Editing a minibinder against AF_0188

The target was the putative sulfur carrier protein AF_0188 from Archaeoglobus fulgidus.

Target sequence: MKQVDCIGLYCPEPVFRARKAMEESEVGEIIEILADDPAAESDIPVLVKKLGQELVEFEKLEDGVLRFVVKIVKEVR

Starting binder sequence: NPPSERDMEFMAAVREHRRLIKLIAVNERQAAKGDREAAARVEELKRELPEAIRELLRRFGGEPKYQAEIERVLRAAQ

Structure prediction before any mutation:
Amino acid sequence: MKQVDCIGLYCPEPVFRARKAMEESEVGEIIEILADDPAAESDIPVLVKKLGQELVEFEKLEDGVLRFVVKIVKEVR
Amino acid sequence: NPPSERDMEFMAAVREHRRLIKLIAVNERQAAKGDREAAARVEELKRELPEAIRELLRRFGGEPKYQAEIERVLRAAQ
């Protein structure tokens, strides 16, 4: 599972990195996104929905880390 | 009173150290659930963390201005 490390980044950087990772992924791939910017809690799910992908897991972890697991179900073009 | 260029370098080094600690914790959690890729990441990250601590101390450890934050960083590594 590919890990997209956005820890320590602030808006808009986590969204930018997550979008790029989803665009580079093939249908059927699963990616993990890690962020600790509070804005990512709403911004990443919004991005996932906008790109038509599946948010299969979301967790709030210790130290403010947010963990998202996204399944790529649609070609981004 | 804006931060100096050296202050910004220090803050970036502390931020990078904190990032590594958080990343290790997440990957350890996933490794405990059987994620072998996460377990491999933990081994790599655990090699990086001591070097990051040594570099922080080498670059900033003799400066009283930064001592309180360095002590906080070292306590978080316990």

All structures and binding effects described here were computed, not measured.

1. With R19->V + Q30->E + D35->M in place, the binder was predicted to fall far below the starting design, which remained the current lead. Originally, binder R19 formed a salt bridge with target D5 and lay against target I7, binder Q30 rested on target R67, and binder D35 grazed target M1. The mutant could not be placed reliably on the target. Valine cannot form a salt bridge, a plausible cost, but no edit was isolated.

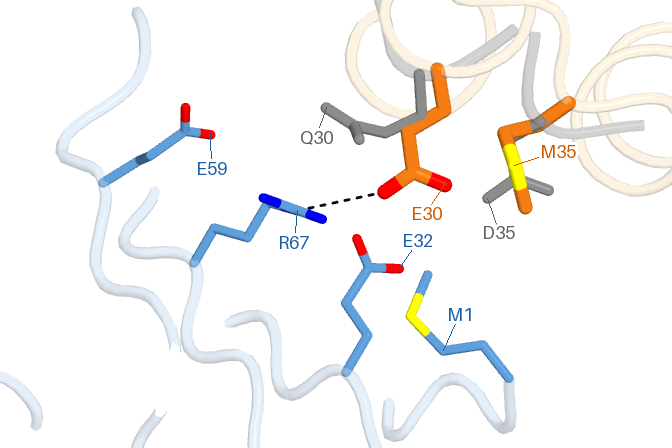
Q30->E and D35->M near target M1, E32, E59 and R67, with old side chains gray, new ones orange and target residues blue. Throughout, dashed lines are the polar contacts of just the one model drawn; the description keeps to bonds found in a majority of the models.

2. Once L23->R + Q30->W was introduced, the modelled interaction weakened sharply, and the mutant was dropped. Binder L23 had leaned on target D5, and binder Q30 on target R67. No dependable complex emerged, so crowding by these larger side chains on the binder's first helix was only a possible explanation.

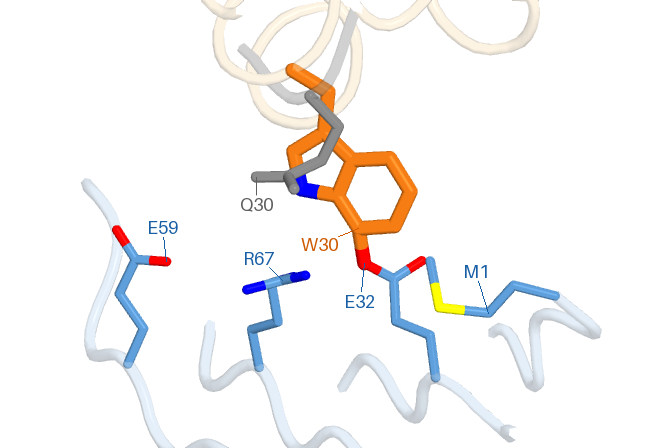
Q30->W with target M1, E32, E59 and R67.

3. According to the model, L23->N + R29->Y + E37->Y likely diminished binding greatly, and the current lead stood. Besides the contact of binder L23 with target D5, the edits put at risk a salt bridge from binder R29 to target E59 and a hydrogen bond from binder E37 to the backbone of target M1. The mutant's placement was too uncertain to show which mattered.

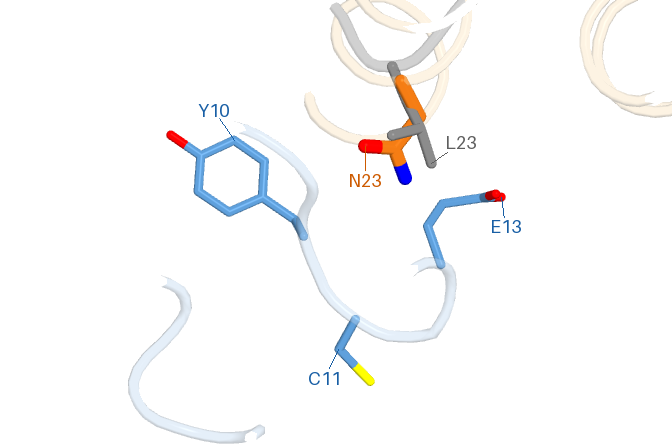
L23->N, with the old binder overlaid on the new pose and target Y10, C11 and E13 drawn.

4. For Q30->E alone, the computed verdict was stabilizing for binding, and this mutant became the current lead. Glutamate kept glutamine's contact with target R67 and added a salt bridge to it. A negative charge on a side chain of the same length apparently gained more there than it lost beside the acidic target E32 and E59. Elsewhere, binder L23 reached target I7 and binder D35 hydrogen-bonded to the backbone of target M1, while binder R29 left target L61 and binder K33 approached the similarly charged target R67.

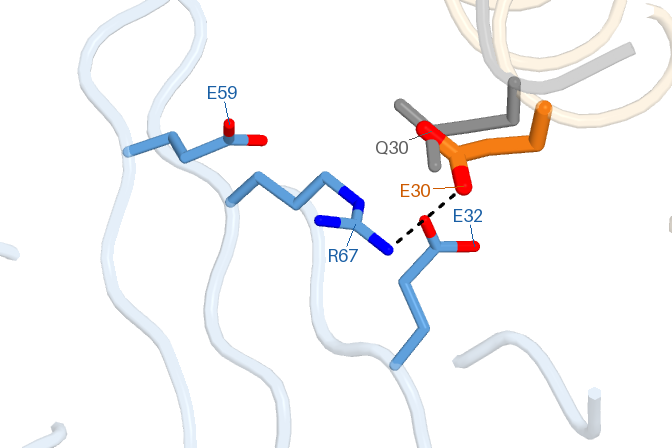
Q30->E with target E32, E59 and R67.

5. Against the current lead, E5->R + K46->E + E63->D was predicted to be about equivalent and was not kept. None of these binder positions touched the target consistently, before or after, which may explain why the charge reversals were tolerated. Binder R29 regained target L61, while binder D35 lost its hydrogen bond to target M1.

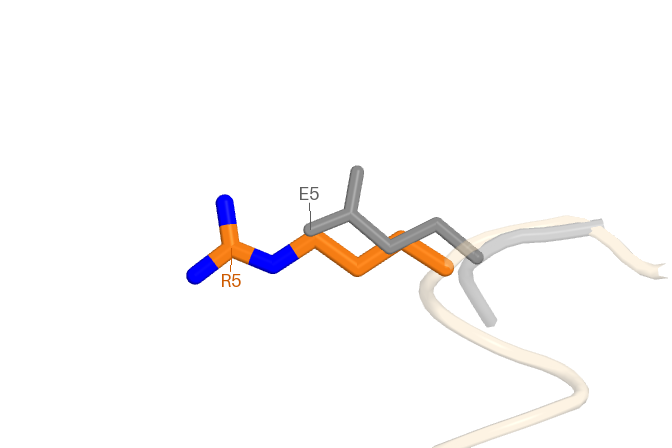
E5->R, with the old binder overlaid on the new pose and no target residue near enough to draw.

6. When introduced into the current lead, E28->R impaired predicted binding and was discarded. Binder position 28 lay on the first helix, but neither glutamate nor arginine made lasting contact with the target. The contacts did not explain the decline.

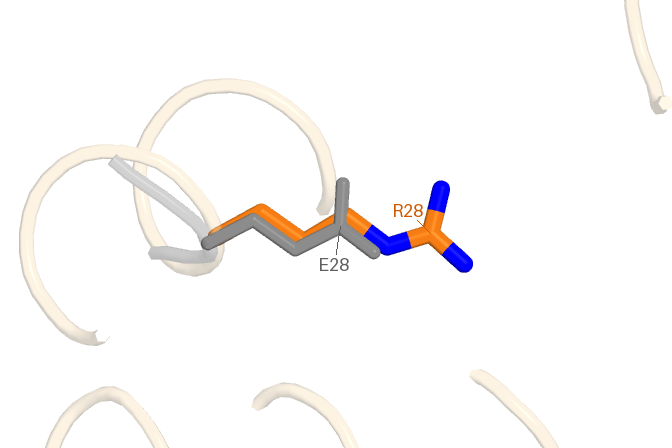
E28->R, with no target residue close enough to draw.

7. With N1->S + E5->R + V42->A in place, the binder was predicted to underperform the current lead, so the mutant was set aside. No edited residue engaged the target steadily. Elsewhere, the salt bridge to target E59 passed from binder R29 to binder K33, and R29 shifted from target R67 toward target L61. Binder L23 lost target I7, while binder R15 met target G8. The effect was presumably indirect.

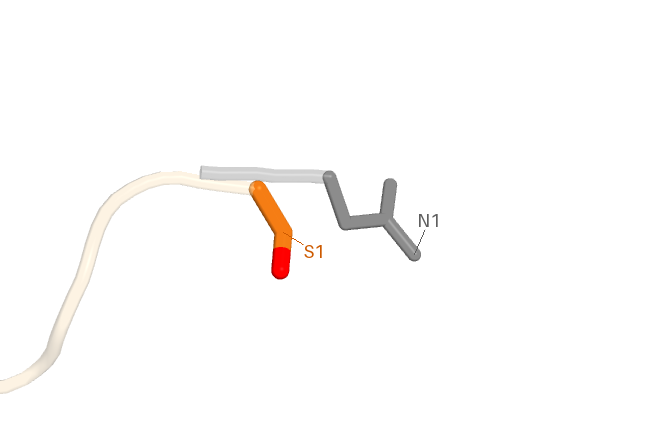
N1->S, with no target residue nearby to show.

8. Once K22->N + E37->I was introduced, the computed interaction weakened greatly, and neither edit was kept. Binder K22 had lain against target I7 and V65, formed a salt bridge with target D36 and hydrogen-bonded to the backbone of target D63. Binder E37 had touched target M1 and bonded to its backbone. The mutant had no trustworthy placement. Asparagine lacks lysine's reach and charge, and isoleucine's side chain cannot hydrogen-bond, so either edit could have contributed.

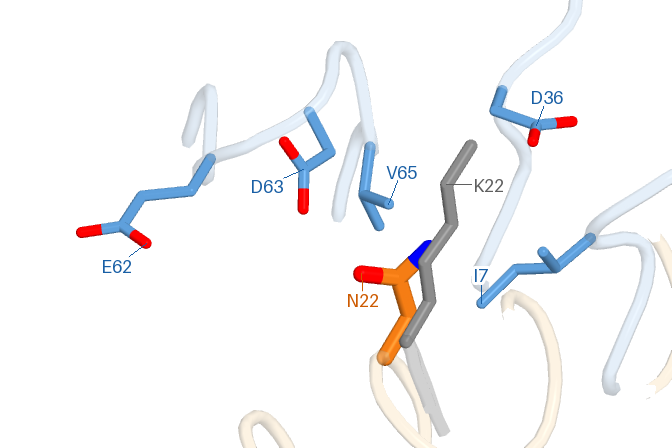
K22->N with target I7, D36, E62, D63 and V65.

9. By the model's account, E5->R + H17->N + L45->Q likely enhanced binding, and this mutant became the current lead. Binder positions 5 and 17 sat on the first helix and 45 on the second, all without sustained target contact before or after. The contacts offered no explanation, and no single edit could take the credit.

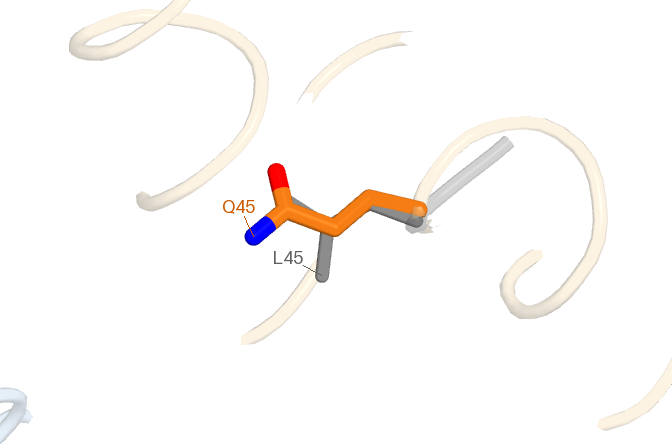
L45->Q, with no target residue within drawing range.

10. For L23->H + V26->W + D35->L, the computed verdict was strongly destabilizing for binding, and the current lead stayed. Binder L23 had nestled against target D5 and I7, binder V26 against target L34 and L61, and binder D35 had bonded to the backbone of target M1. No reliable bound arrangement was found. Tryptophan may have been too bulky for valine's hydrophobic patch, although the polar histidine or the loss of aspartate could also have been responsible.

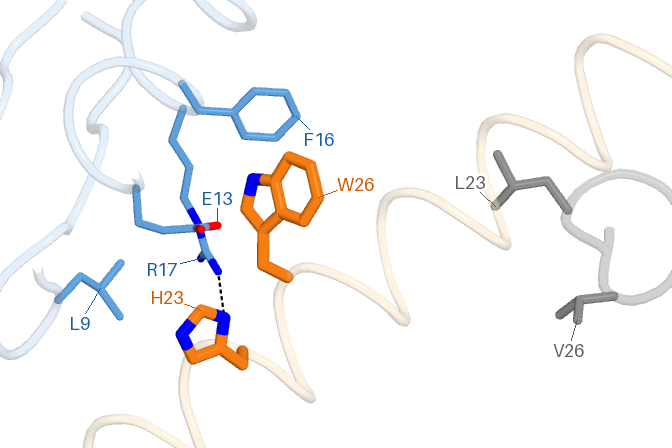
L23->H and V26->W, with the old binder overlaid on the new pose and target L9, E13, F16 and R17 drawn.

11. Compared with the current lead, V42->A + E63->D was predicted to be slightly better and replaced it. Neither binder position, on the second helix and in a loop respectively, held the target steadily. Binder R41 gained a hydrogen bond to target Q3, binder K33 moved away from target R67, and binder V26 lost target L61. Small adjustments around the interface may have produced the modest gain.

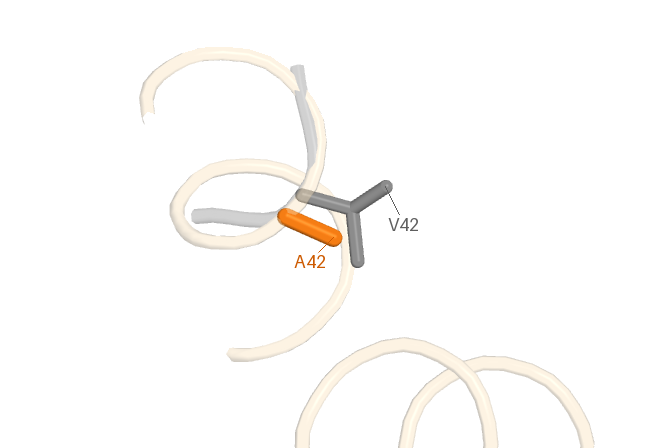
V42->A, with no target residue close enough to appear.

12. When introduced into the current lead, E30->H + E44->A severely impaired predicted binding and was rejected. Histidine touched and hydrogen-bonded to target E32, but glutamate's contact and salt bridge with target R67 were gone. Binder D35 and E37 also lost their hold on target M1. Binder position 44 had no consistent target contact, making the lost charge pair the likelier cause, though the edits were not tested separately.

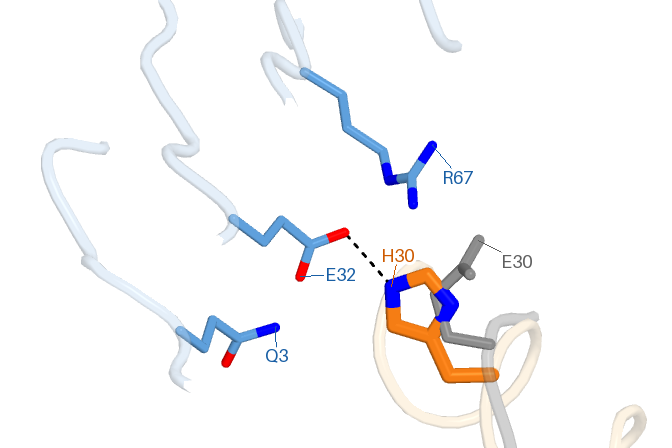
E30->H with target Q3, E32 and R67.

13. With E37->M in place, the binder was predicted to roughly match the current lead, which was retained. On the second helix, binder E37 had hydrogen-bonded to the backbone of target M1 and K2. Methionine gave up those bonds but still rested against target M1. Binder D35 also settled against that residue, and binder K33 neared target R67. Packing at the target's N-terminus may have offset the lost polar contacts.

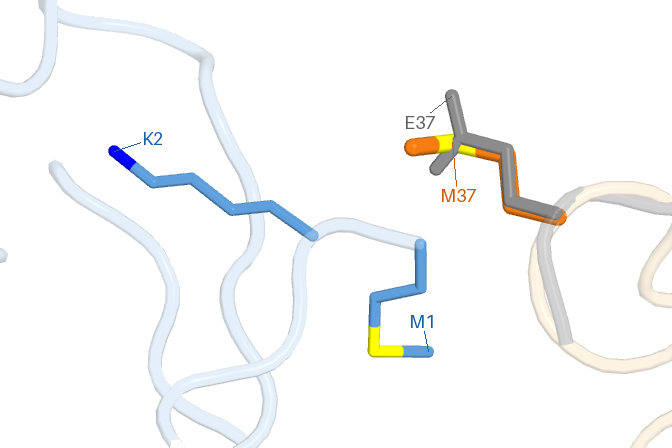
E37->M with target M1 and K2.

14. Once D35->G was introduced, the modelled interaction weakened, and the edit was not carried forward. Glycine in this binder loop lost aspartate's hydrogen bond to the backbone of target M1. Binder E37 stopped resting on M1, and binder R41 lost its hydrogen bond to target Q3. Binder V26 regained target L61, while binder K33 drew near target R67. The missing bond, perhaps with a more flexible loop, seemed to loosen the hold on the target's N-terminus.

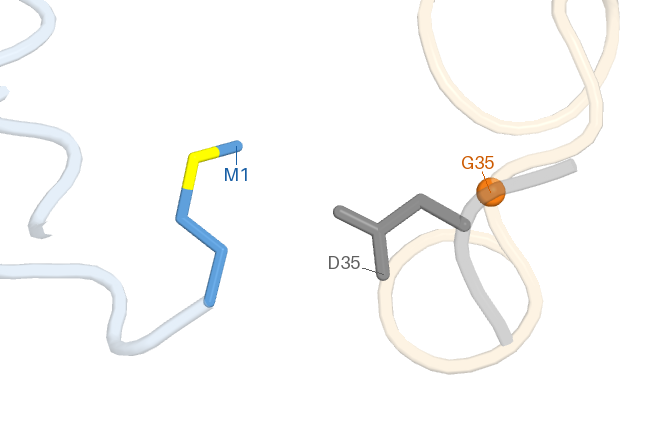
D35->G with target M1.

15. From what the model showed, K22->Y + D35->Y + R41->N likely diminished binding greatly, leaving the current lead unchanged. The edits removed the lysine paired with target D36, the aspartate bonded to target M1, and the arginine bonded to target M1 and Q3. The mutant could not be positioned with confidence. Replacing these charged side chains together was a plausible cause, but their shares were unknown.

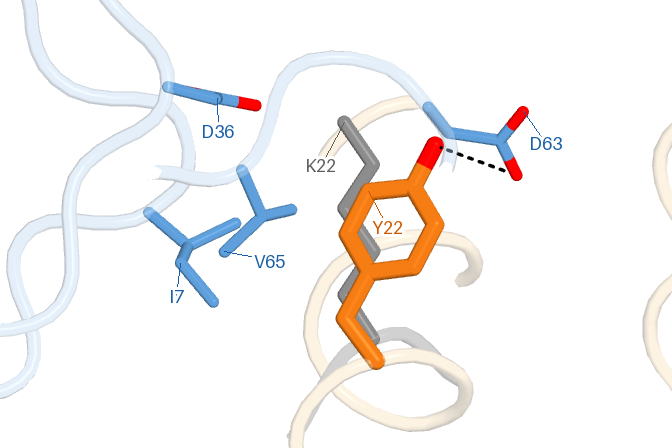
K22->Y with target I7, D36, D63 and V65.

The best design overall was mutant 11, which carried E5->R + H17->N + Q30->E + V42->A + L45->Q + E63->D. It was predicted to bind far better than the starting design, with a confidently modelled interface.

Final binder sequence: NPPSRRDMEFMAAVRENRRLIKLIAVNEREAAKGDREAAARAEEQKRELPEAIRELLRRFGGDPKYQAEIERVLRAAQ

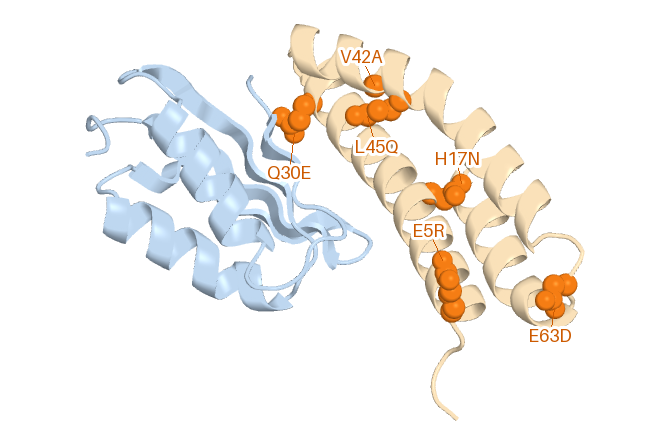
The whole final complex, with the target pale blue, the binder pale orange and side chains that differ from the start as orange spheres.

The predictions favored a first helix that complemented the target's charges: binder R19, K22, R29 and E30 paired with target D5, D36, E59 and R67, respectively. Of these, only glutamate at 30 was supported by an isolated edit. Between them, the aliphatic binder L23 and V26 covered target I7 and L34, and the polar binder N27 bonded to target Q3. Binder D35, E37 and R41 held the target's N-terminal end. Aspartate was preferred to glycine at 35, whereas position 37 tolerated methionine.

The predictions disfavored every mutant that replaced binder R19, K22, L23, V26, R29 or R41, and every one that put an aromatic ring in the interface, although all of these carried several edits. Changes away from the interface helped, hurt or did little, so they were not safe to assume neutral.